Nanobody variants against the bacterial dehydratase FabZ

The target is FabZ, the 3-hydroxyacyl-[acyl-carrier-protein] dehydratase of bacterial fatty acid synthesis. The binder is a 120-residue nanobody (VHH).

Target sequence: MELDARQIMEILPHRYPLLLVDKILHMELGKRIVGVKNVSVNEPYFQGHFPGFPLMPGVYILEAMAQVGGILMIKSLDLQVGKYAVVFAGIDEARFKKPVFPGDQLLLELEVISLKKTLSKMKGVAKVNGQVVAEAVLYAAARELSEITRKDS

Starting nanobody: QLQLVETGGGLVKPGGSLRLSCVVSGFSVNSRFMAWVRQAPGKELEWVSDILKGGYGIYYADSVKGRFTISTDNAKNTLYLQMSSLKPEDTAVYYCAREKFLKSNEYDYWGQGTQVTVSS

This is the structural model for those sequences.
Amino acid sequence: MELDARQIMEILPHRYPLLLVDKILHMELGKRIVGVKNVSVNEPYFQGHFPGFPLMPGVYILEAMAQVGGILMIKSLDLQVGKYAVVFAGIDEARFKKPVFPGDQLLLELEVISLKKTLSKMKGVAKVNGQVVAEAVLYAAARELSEITRKDS
Amino acid sequence: QLQLVETGGGLVKPGGSLRLSCVVSGFSVNSRFMAWVRQAPGKELEWVSDILKGGYGIYYADSVKGRFTISTDNAKNTLYLQMSSLKPEDTAVYYCAREKFLKSNEYDYWGQGTQVTVSS
Repeated sequence: MELDARQIMEILPHRYPLLLVDKILHMELGKRIVGVKNVSVNEPYFQGHFPGFPLMPGVYILEAMAQVGGILMIKSLDLQVGKYAVVFAGIDEARFKKPVFPGDQLLLELEVISLKKTLSKMKGVAKVNGQVVAEAVLYAAARELSEITRKDS
Repeated sequence: QLQLVETGGGLVKPGGSLRLSCVVSGFSVNSRFMAWVRQAPGKELEWVSDILKGGYGIYYADSVKGRFTISTDNAKNTLYLQMSSLKPEDTAVYYCAREKFLKSNEYDYWGQGTQVTVSS
């Protein structure tokens, strides 16, 4: 139900600097999940985005949402822990409503719209101080890590 | 069945204190943003405070900061509002409400309300 960073790393293959989710606060299998990301000035993307004006890139907000959704997908489908990656299959209706800065805490809420054998569709929002700062519909596929190859290999 | 039941309202003198309780049934009080929303006579609904799980999101309206404390007790599945330094302008019906998932300041379930009257 709750997950700390160590437990998250047992489920997701992501590592620094791409593991963004710090904690899971609540998870209802097949339904919804709430995660946390603390935004720190030390994150690598602030070096380039933007020099003298740190602003969290919108695509990283979406990635953080997708990692929270990926945990829900892996756990809801009872996929073998540590053997799957959840990859984007699509993003619809992305909106960025307010900027996100170092020191902000993102609450990442995701709800299942559709959950099939290896494919999911989820509605997600990110909140800072209780206010929606970003939203999107995320499509994801669960792939075995051993099966992620080029077609011609 | 989802149910929110407020208690603890009453008549209190200015500067006094009250603790409101909201007993939650049908879901865990810590699984959703829970809010206190009040309505003074003849006024619109006013958001007072909300909370998510163990203080991951605790927010107050400017009008109550430093005087009110929101909390939960997971064992009793109960939401609280500790009110102190009460003023006549705090007179209102206080509602416990559950925030809609994926929304801000929109609520899908409400309690019946409890009256708080601050008067000499």

Numbering is sequential along each chain and follows no antibody scheme. The site lies mostly on β-strands, where the target's hydrophobic L25, V34, V36, L107 and V125 sit among its charged K23, R32, E109, E111, K123 and K127. A target loop adds N129 and G130. The starting nanobody reaches this surface with all three CDRs.

Every structure here is computed, and every effect on binding is a call made from the modelled interface, with nothing measured. Each variant is built on the running best and compared with it, beginning with the starting design.

1. Checked in silico, K103Y looks like a downgrade in predicted binding. In the running best, K103 of CDR3 makes a backbone hydrogen bond to target K127. The tyrosine variant has no reliable pose. A backbone bond does not call for any particular side chain, so the contacts do not explain the loss. The starting design stays the running best.

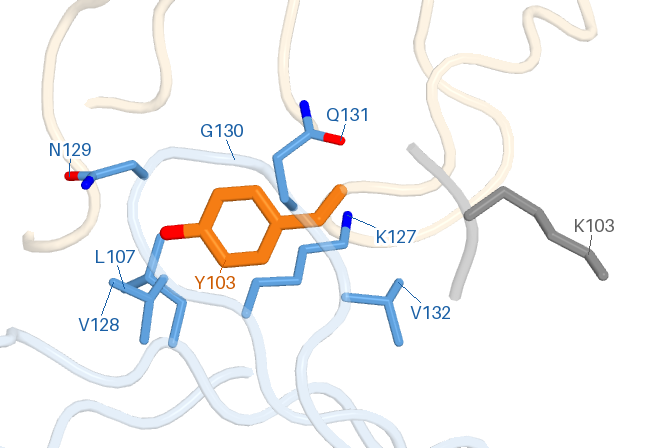
K103Y laid onto the earlier design's pose near target L107, K127 and N129, with the old side chain gray, the new one orange and target residues blue. Only one of the repeated predictions is pictured each time, with dashes for its possible hydrogen bonds; the discussion ignores those that don't recur across predictions.

2. L102Y: a worse binder, by prediction. L102 of CDR3 makes a backbone hydrogen bond to target E109 and rests against target E109, K123, G124 and V125. With tyrosine, the nanobody cannot be placed with confidence. Leucine plausibly suits the valine and the aliphatic stems of the charged residues, where a longer, rigid ring may not fit. L102 is kept.

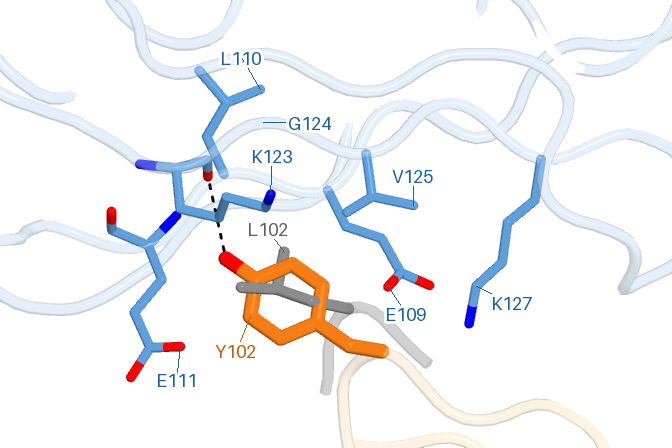
L102Y with target E109, K123, G124 and V125.

3. In summary, Y56E moves predicted binding to FabZ downward. Y56 of CDR2 hydrogen-bonds to target K23 and lies against both that lysine and target L25. The variant's placement is too uncertain to read contacts from. Glutamate could in principle pair with the lysine, but that apparently does not make up for a ring that covers nonpolar surface. The mutation is dropped.

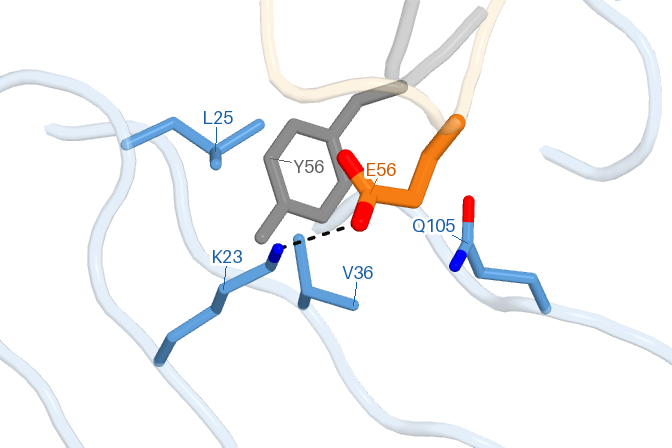
Y56E with target K23, L25, V36 and Q105.

4. L102E on the target: a probable impairment of modelled binding. The leucine's contacts with target E109 and K123 through V125 give way to an unresolved pose. A carboxylate here would lie near target K123, but also near the acidic E109 and E111 and the nonpolar V125. Charge repulsion and lost hydrophobic packing are both reasonable explanations. The running best is unchanged.

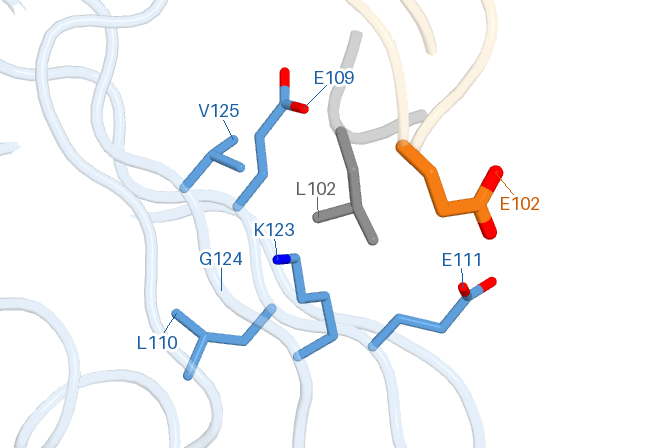
L102E laid onto the earlier design's pose, with target E109, E111, K123 and V125.

5. With F101Y installed, the nanobody is expected to be an inferior binder. F101 of CDR3 spans two target strands, touching R32 and V34 on one and E109, L110 and E111 on the other. Tyrosine adds only a hydroxyl, yet no dependable complex emerges. The ring tip may have little room, or the hydroxyl may be buried without a partner. F101 stays.

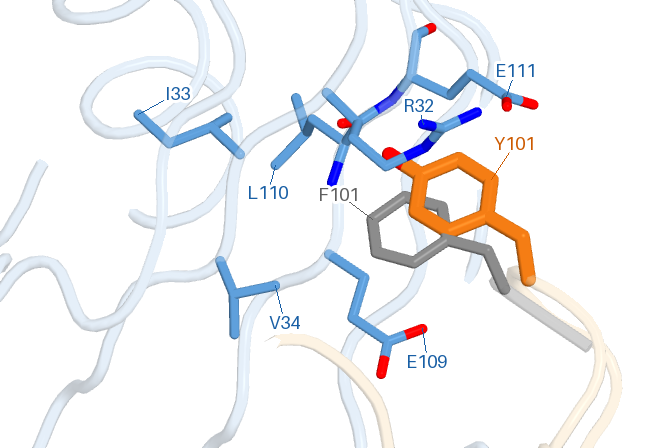
F101Y laid onto the earlier design's pose, with target R32, V34 and E109 through E111.

6. Checked in silico, K53I/S104I looks like a step down in predicted binding. K53 of CDR2 forms a salt bridge with target E2 and leans on target L25. S104 of CDR3 hydrogen-bonds to the backbone of target G130 and V132 and touches Q131. Isoleucine side chains can make neither polar interaction, and the variant's pose is uncertain. Lost bonds or β-branched bulk could be responsible at either position, and the pair does not separate them. Neither mutation is carried forward.

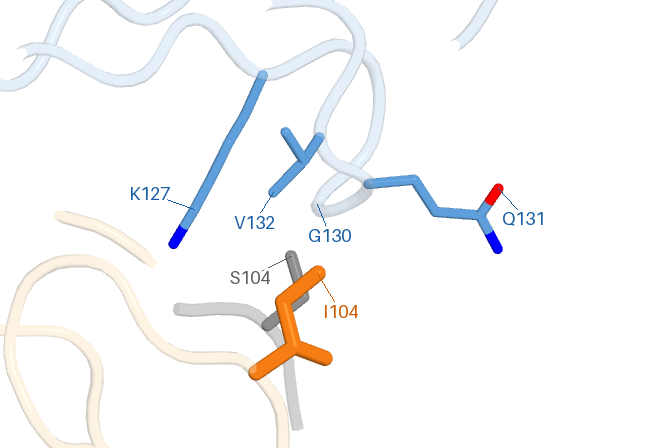
S104I with target K127, G130, Q131 and V132.

7. K103E: a weaker predicted binder. The lysine's only steady contact is its backbone hydrogen bond to target K127, and the glutamate variant gives no trustworthy pose for comparison. Reversing the charge might disturb CDR3, which already carries E99 and E106, but the contacts again leave the cause open. Lysine ranks above both tyrosine and glutamate and is retained.

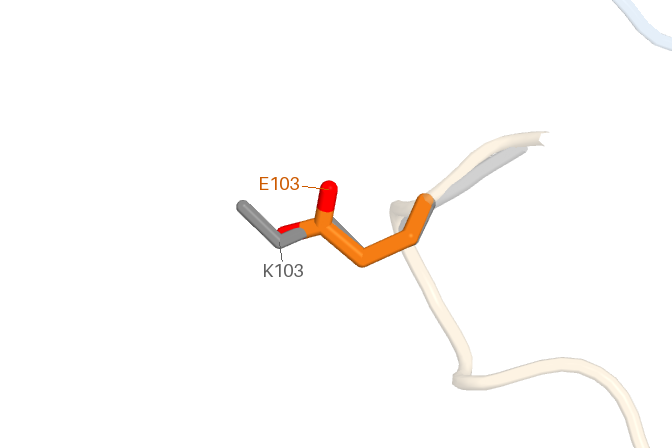
K103E, with no target residue close enough to be drawn.

8. For F101D, the direction of computed binding is downward. The phenyl ring that covers target V34 and its neighbours R32 and E109 through E111 becomes a short carboxylate, and the complex is no longer well defined. Aspartate probably leaves that surface uncovered while bringing negative charge toward two target glutamates. Any attraction to target R32 appears insufficient. The starting design remains the running best.

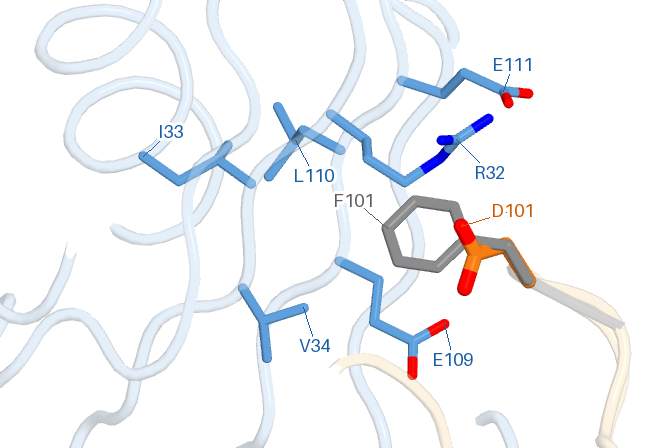
F101D laid onto the earlier design's pose, with target R32, V34, E109 and E111.

9. G57V/S104A on the target: a probable improvement in predicted binding. G57 of CDR2 has no steady contact, whereas valine reaches target L107. In CDR3, alanine gives up the serine's hydrogen bonds to the backbone of target G130 and V132 and only grazes those residues. Elsewhere, binder K53 gains a hydrogen bond to the backbone of target L25. Binder L52 leaves target L107, binder Y56 loses its hydrogen bond to target K23, and binder L102 no longer touches target G124. The new hydrophobic contact at position 57 is a plausible source of the gain, but neither mutation is tested alone, so the credit belongs to the pair. Both enter the running best.

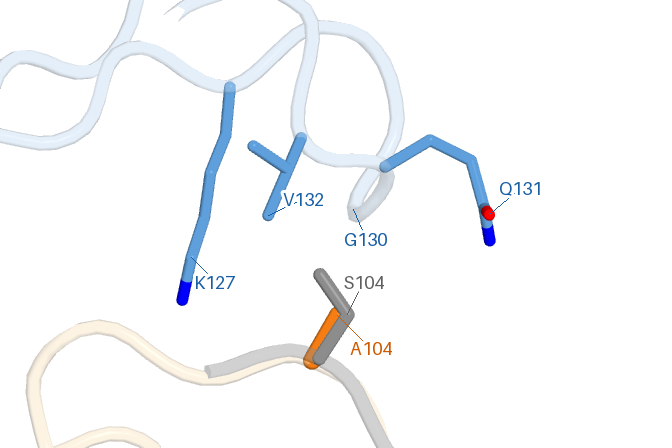
S104A with target K127, G130, Q131 and V132.

10. With N105R installed, the nanobody is predicted to be a far superior binder. N105 of CDR3 only brushes target Q131, and arginine makes similarly faint contact with target N129 and G130. So small a change in contacts does not explain so large a gain. Longer-range electrostatics or an effect on the shape of CDR3 is possible, though neither is shown. The running best becomes G57V/S104A/N105R.

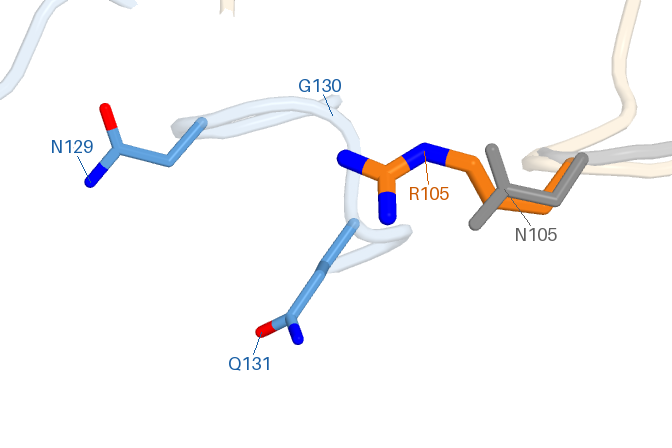
N105R with target N129, G130 and Q131.

11. Checked in silico, K53M/R105T looks like a large downgrade in predicted binding. In CDR2, methionine keeps the lysine's packing against target L25 and adds target H26 and V34, but loses the contact with target E2 and the hydrogen bond to the L25 backbone. In CDR3, threonine makes no steady contact where arginine skims target N129 and G130. Binder Y59 also comes away from target G130. Given variant 10, removal of the arginine is the likelier cause, although methionine may contribute. Both mutations are dropped.

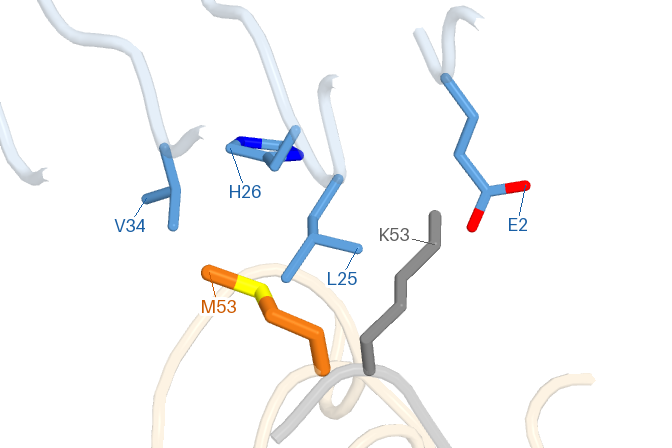
K53M with target E2, L25, H26 and V34.

12. E99S/F101D: a far worse binder, as modelled. E99 of CDR3 forms a salt bridge with target K127 while sitting near the like charge of target E109. Serine would relieve that repulsion but forfeit the bridge, and aspartate at 101 removes the ring from the patch around target V34. The variant settles into no convincing pose. F101D is already unfavorable alone on the starting design, so the effect of E99S cannot be read from this pair. The running best stands.

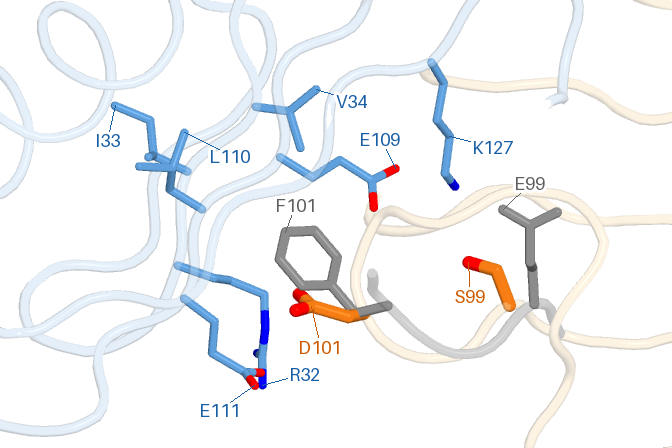
E99S/F101D laid onto the earlier design's pose, with target R32, V34, E109, E111 and K127.

13. In summary, K53A moves predicted binding upward. In the running best, this CDR2 lysine touches target E2 and L25 and hydrogen-bonds to the L25 backbone. Alanine keeps only the packing against L25, so added contacts cannot account for the gain. One inference is that confining and partly desolvating a long, charged side chain costs more than its bond returns. The larger nonpolar isoleucine and methionine appear only in double mutants, so a preference for small size is tentative. K53A joins the running best.

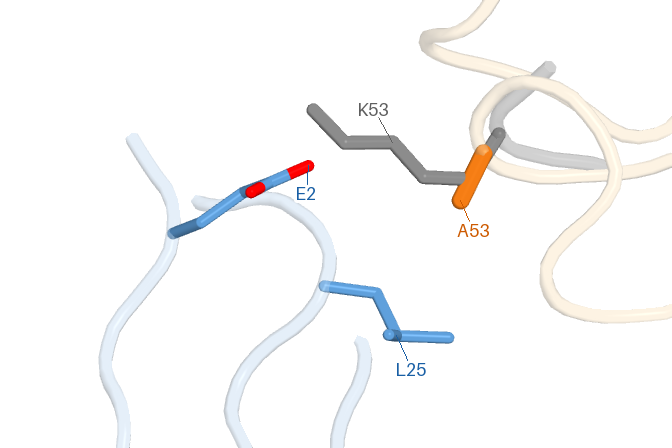
K53A with target E2 and L25.

14. G54D on the target: a probable wash in computed binding. Neither glycine nor aspartate at this CDR2 position makes a steady contact with FabZ. The new carboxylate presumably faces solvent, where it has little to gain or lose. The running best keeps G54.

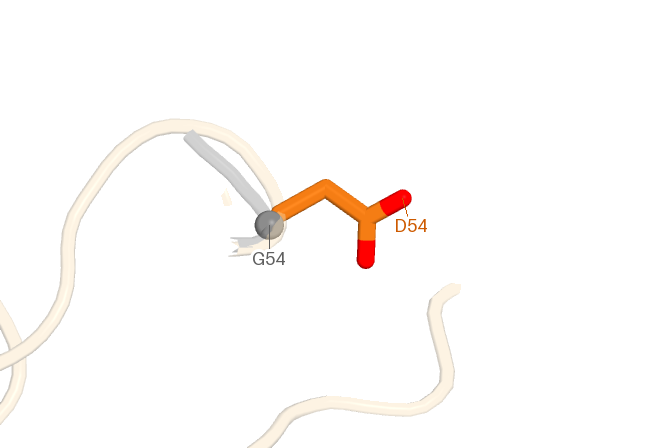
G54D, with no target residue near enough to be drawn.

15. With V57E/F101L installed, the nanobody is expected to be a far inferior binder. V57 of CDR2 rests on target L107, and F101 of CDR3 covers target R32, V34 and E109 through E111. The double mutant cannot be positioned reliably. Glutamate would put a charge against a hydrophobic side chain, while leucine at 101 stays nonpolar but lacks the ring's breadth and flat face. Either or both could explain the loss, and neither is kept.

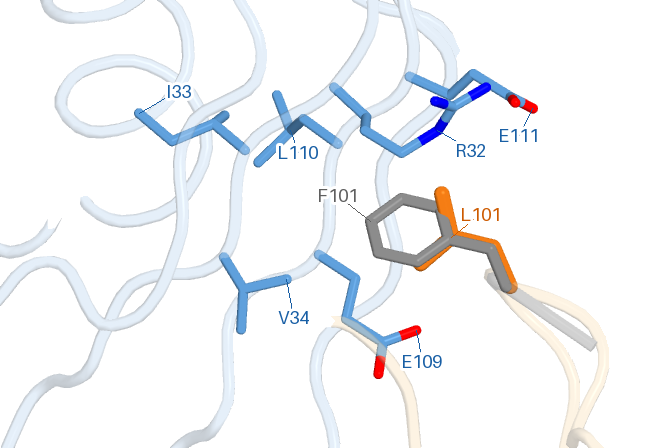
F101L with target R32, V34 and E109 through E111.

The best design of the series is K53A/G57V/S104A/N105R. It ranks far above the start in predicted binding, and its interface is modelled with confidence.

Final nanobody: QLQLVETGGGLVKPGGSLRLSCVVSGFSVNSRFMAWVRQAPGKELEWVSDILAGGYVIYYADSVKGRFTISTDNAKNTLYLQMSSLKPEDTAVYYCAREKFLKAREYDYWGQGTQVTVSS

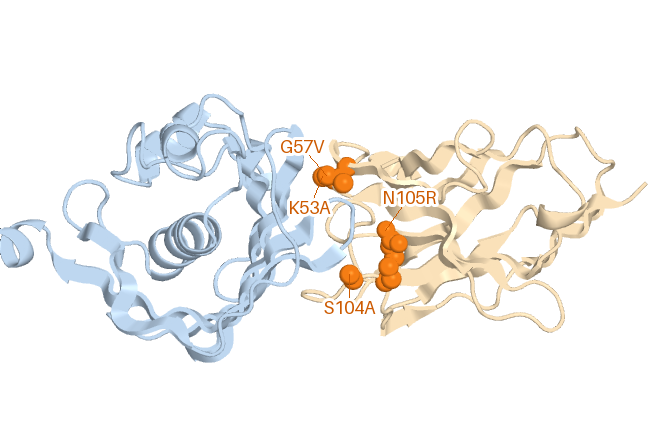
The whole final complex, with FabZ pale blue, the nanobody pale orange and the side chains that differ from the start as orange spheres.

The predictions favor a binder that lays nonpolar side chains across the FabZ strands. In CDR3, that means phenylalanine at 101, over target V34 and its neighbours, and leucine at 102, against target V125. In CDR2, it means tyrosine at 56, which in the final design lies on target K23, L25 and V36, and alanine in place of lysine at 53, beside target L25. Valine at 57, on target L107, and alanine at 104 are favored as a pair. Arginine at 105 is strongly favored and lysine at 103 is preferred, although their contacts do not show why.

Other contacts complete the modelled interface. Binder L102 and K103 make backbone hydrogen bonds to target E109 and K127, respectively, and binder E99 forms a salt bridge with that same K127. Binder S31 touches target H26, binder F33 sits on target L107, and binder Y59 hydrogen-bonds to the backbone of target N129. The side-chain needs of binder positions 31, 33, 59 and 99 remain open, since no variant isolates them.

The predictions disfavor acidic residues at binder positions 56, 101, 102 and 103, and tyrosine at 101, 102 or 103. The pairs K53I/S104I, K53M/R105T, E99S/F101D and V57E/F101L also rank lower, while aspartate is tolerated at 54, away from the target. Overall, the computed ranking favors keeping the fit of the hydrophobic side chains and the basic residues of CDR3 over preserving every hydrogen bond.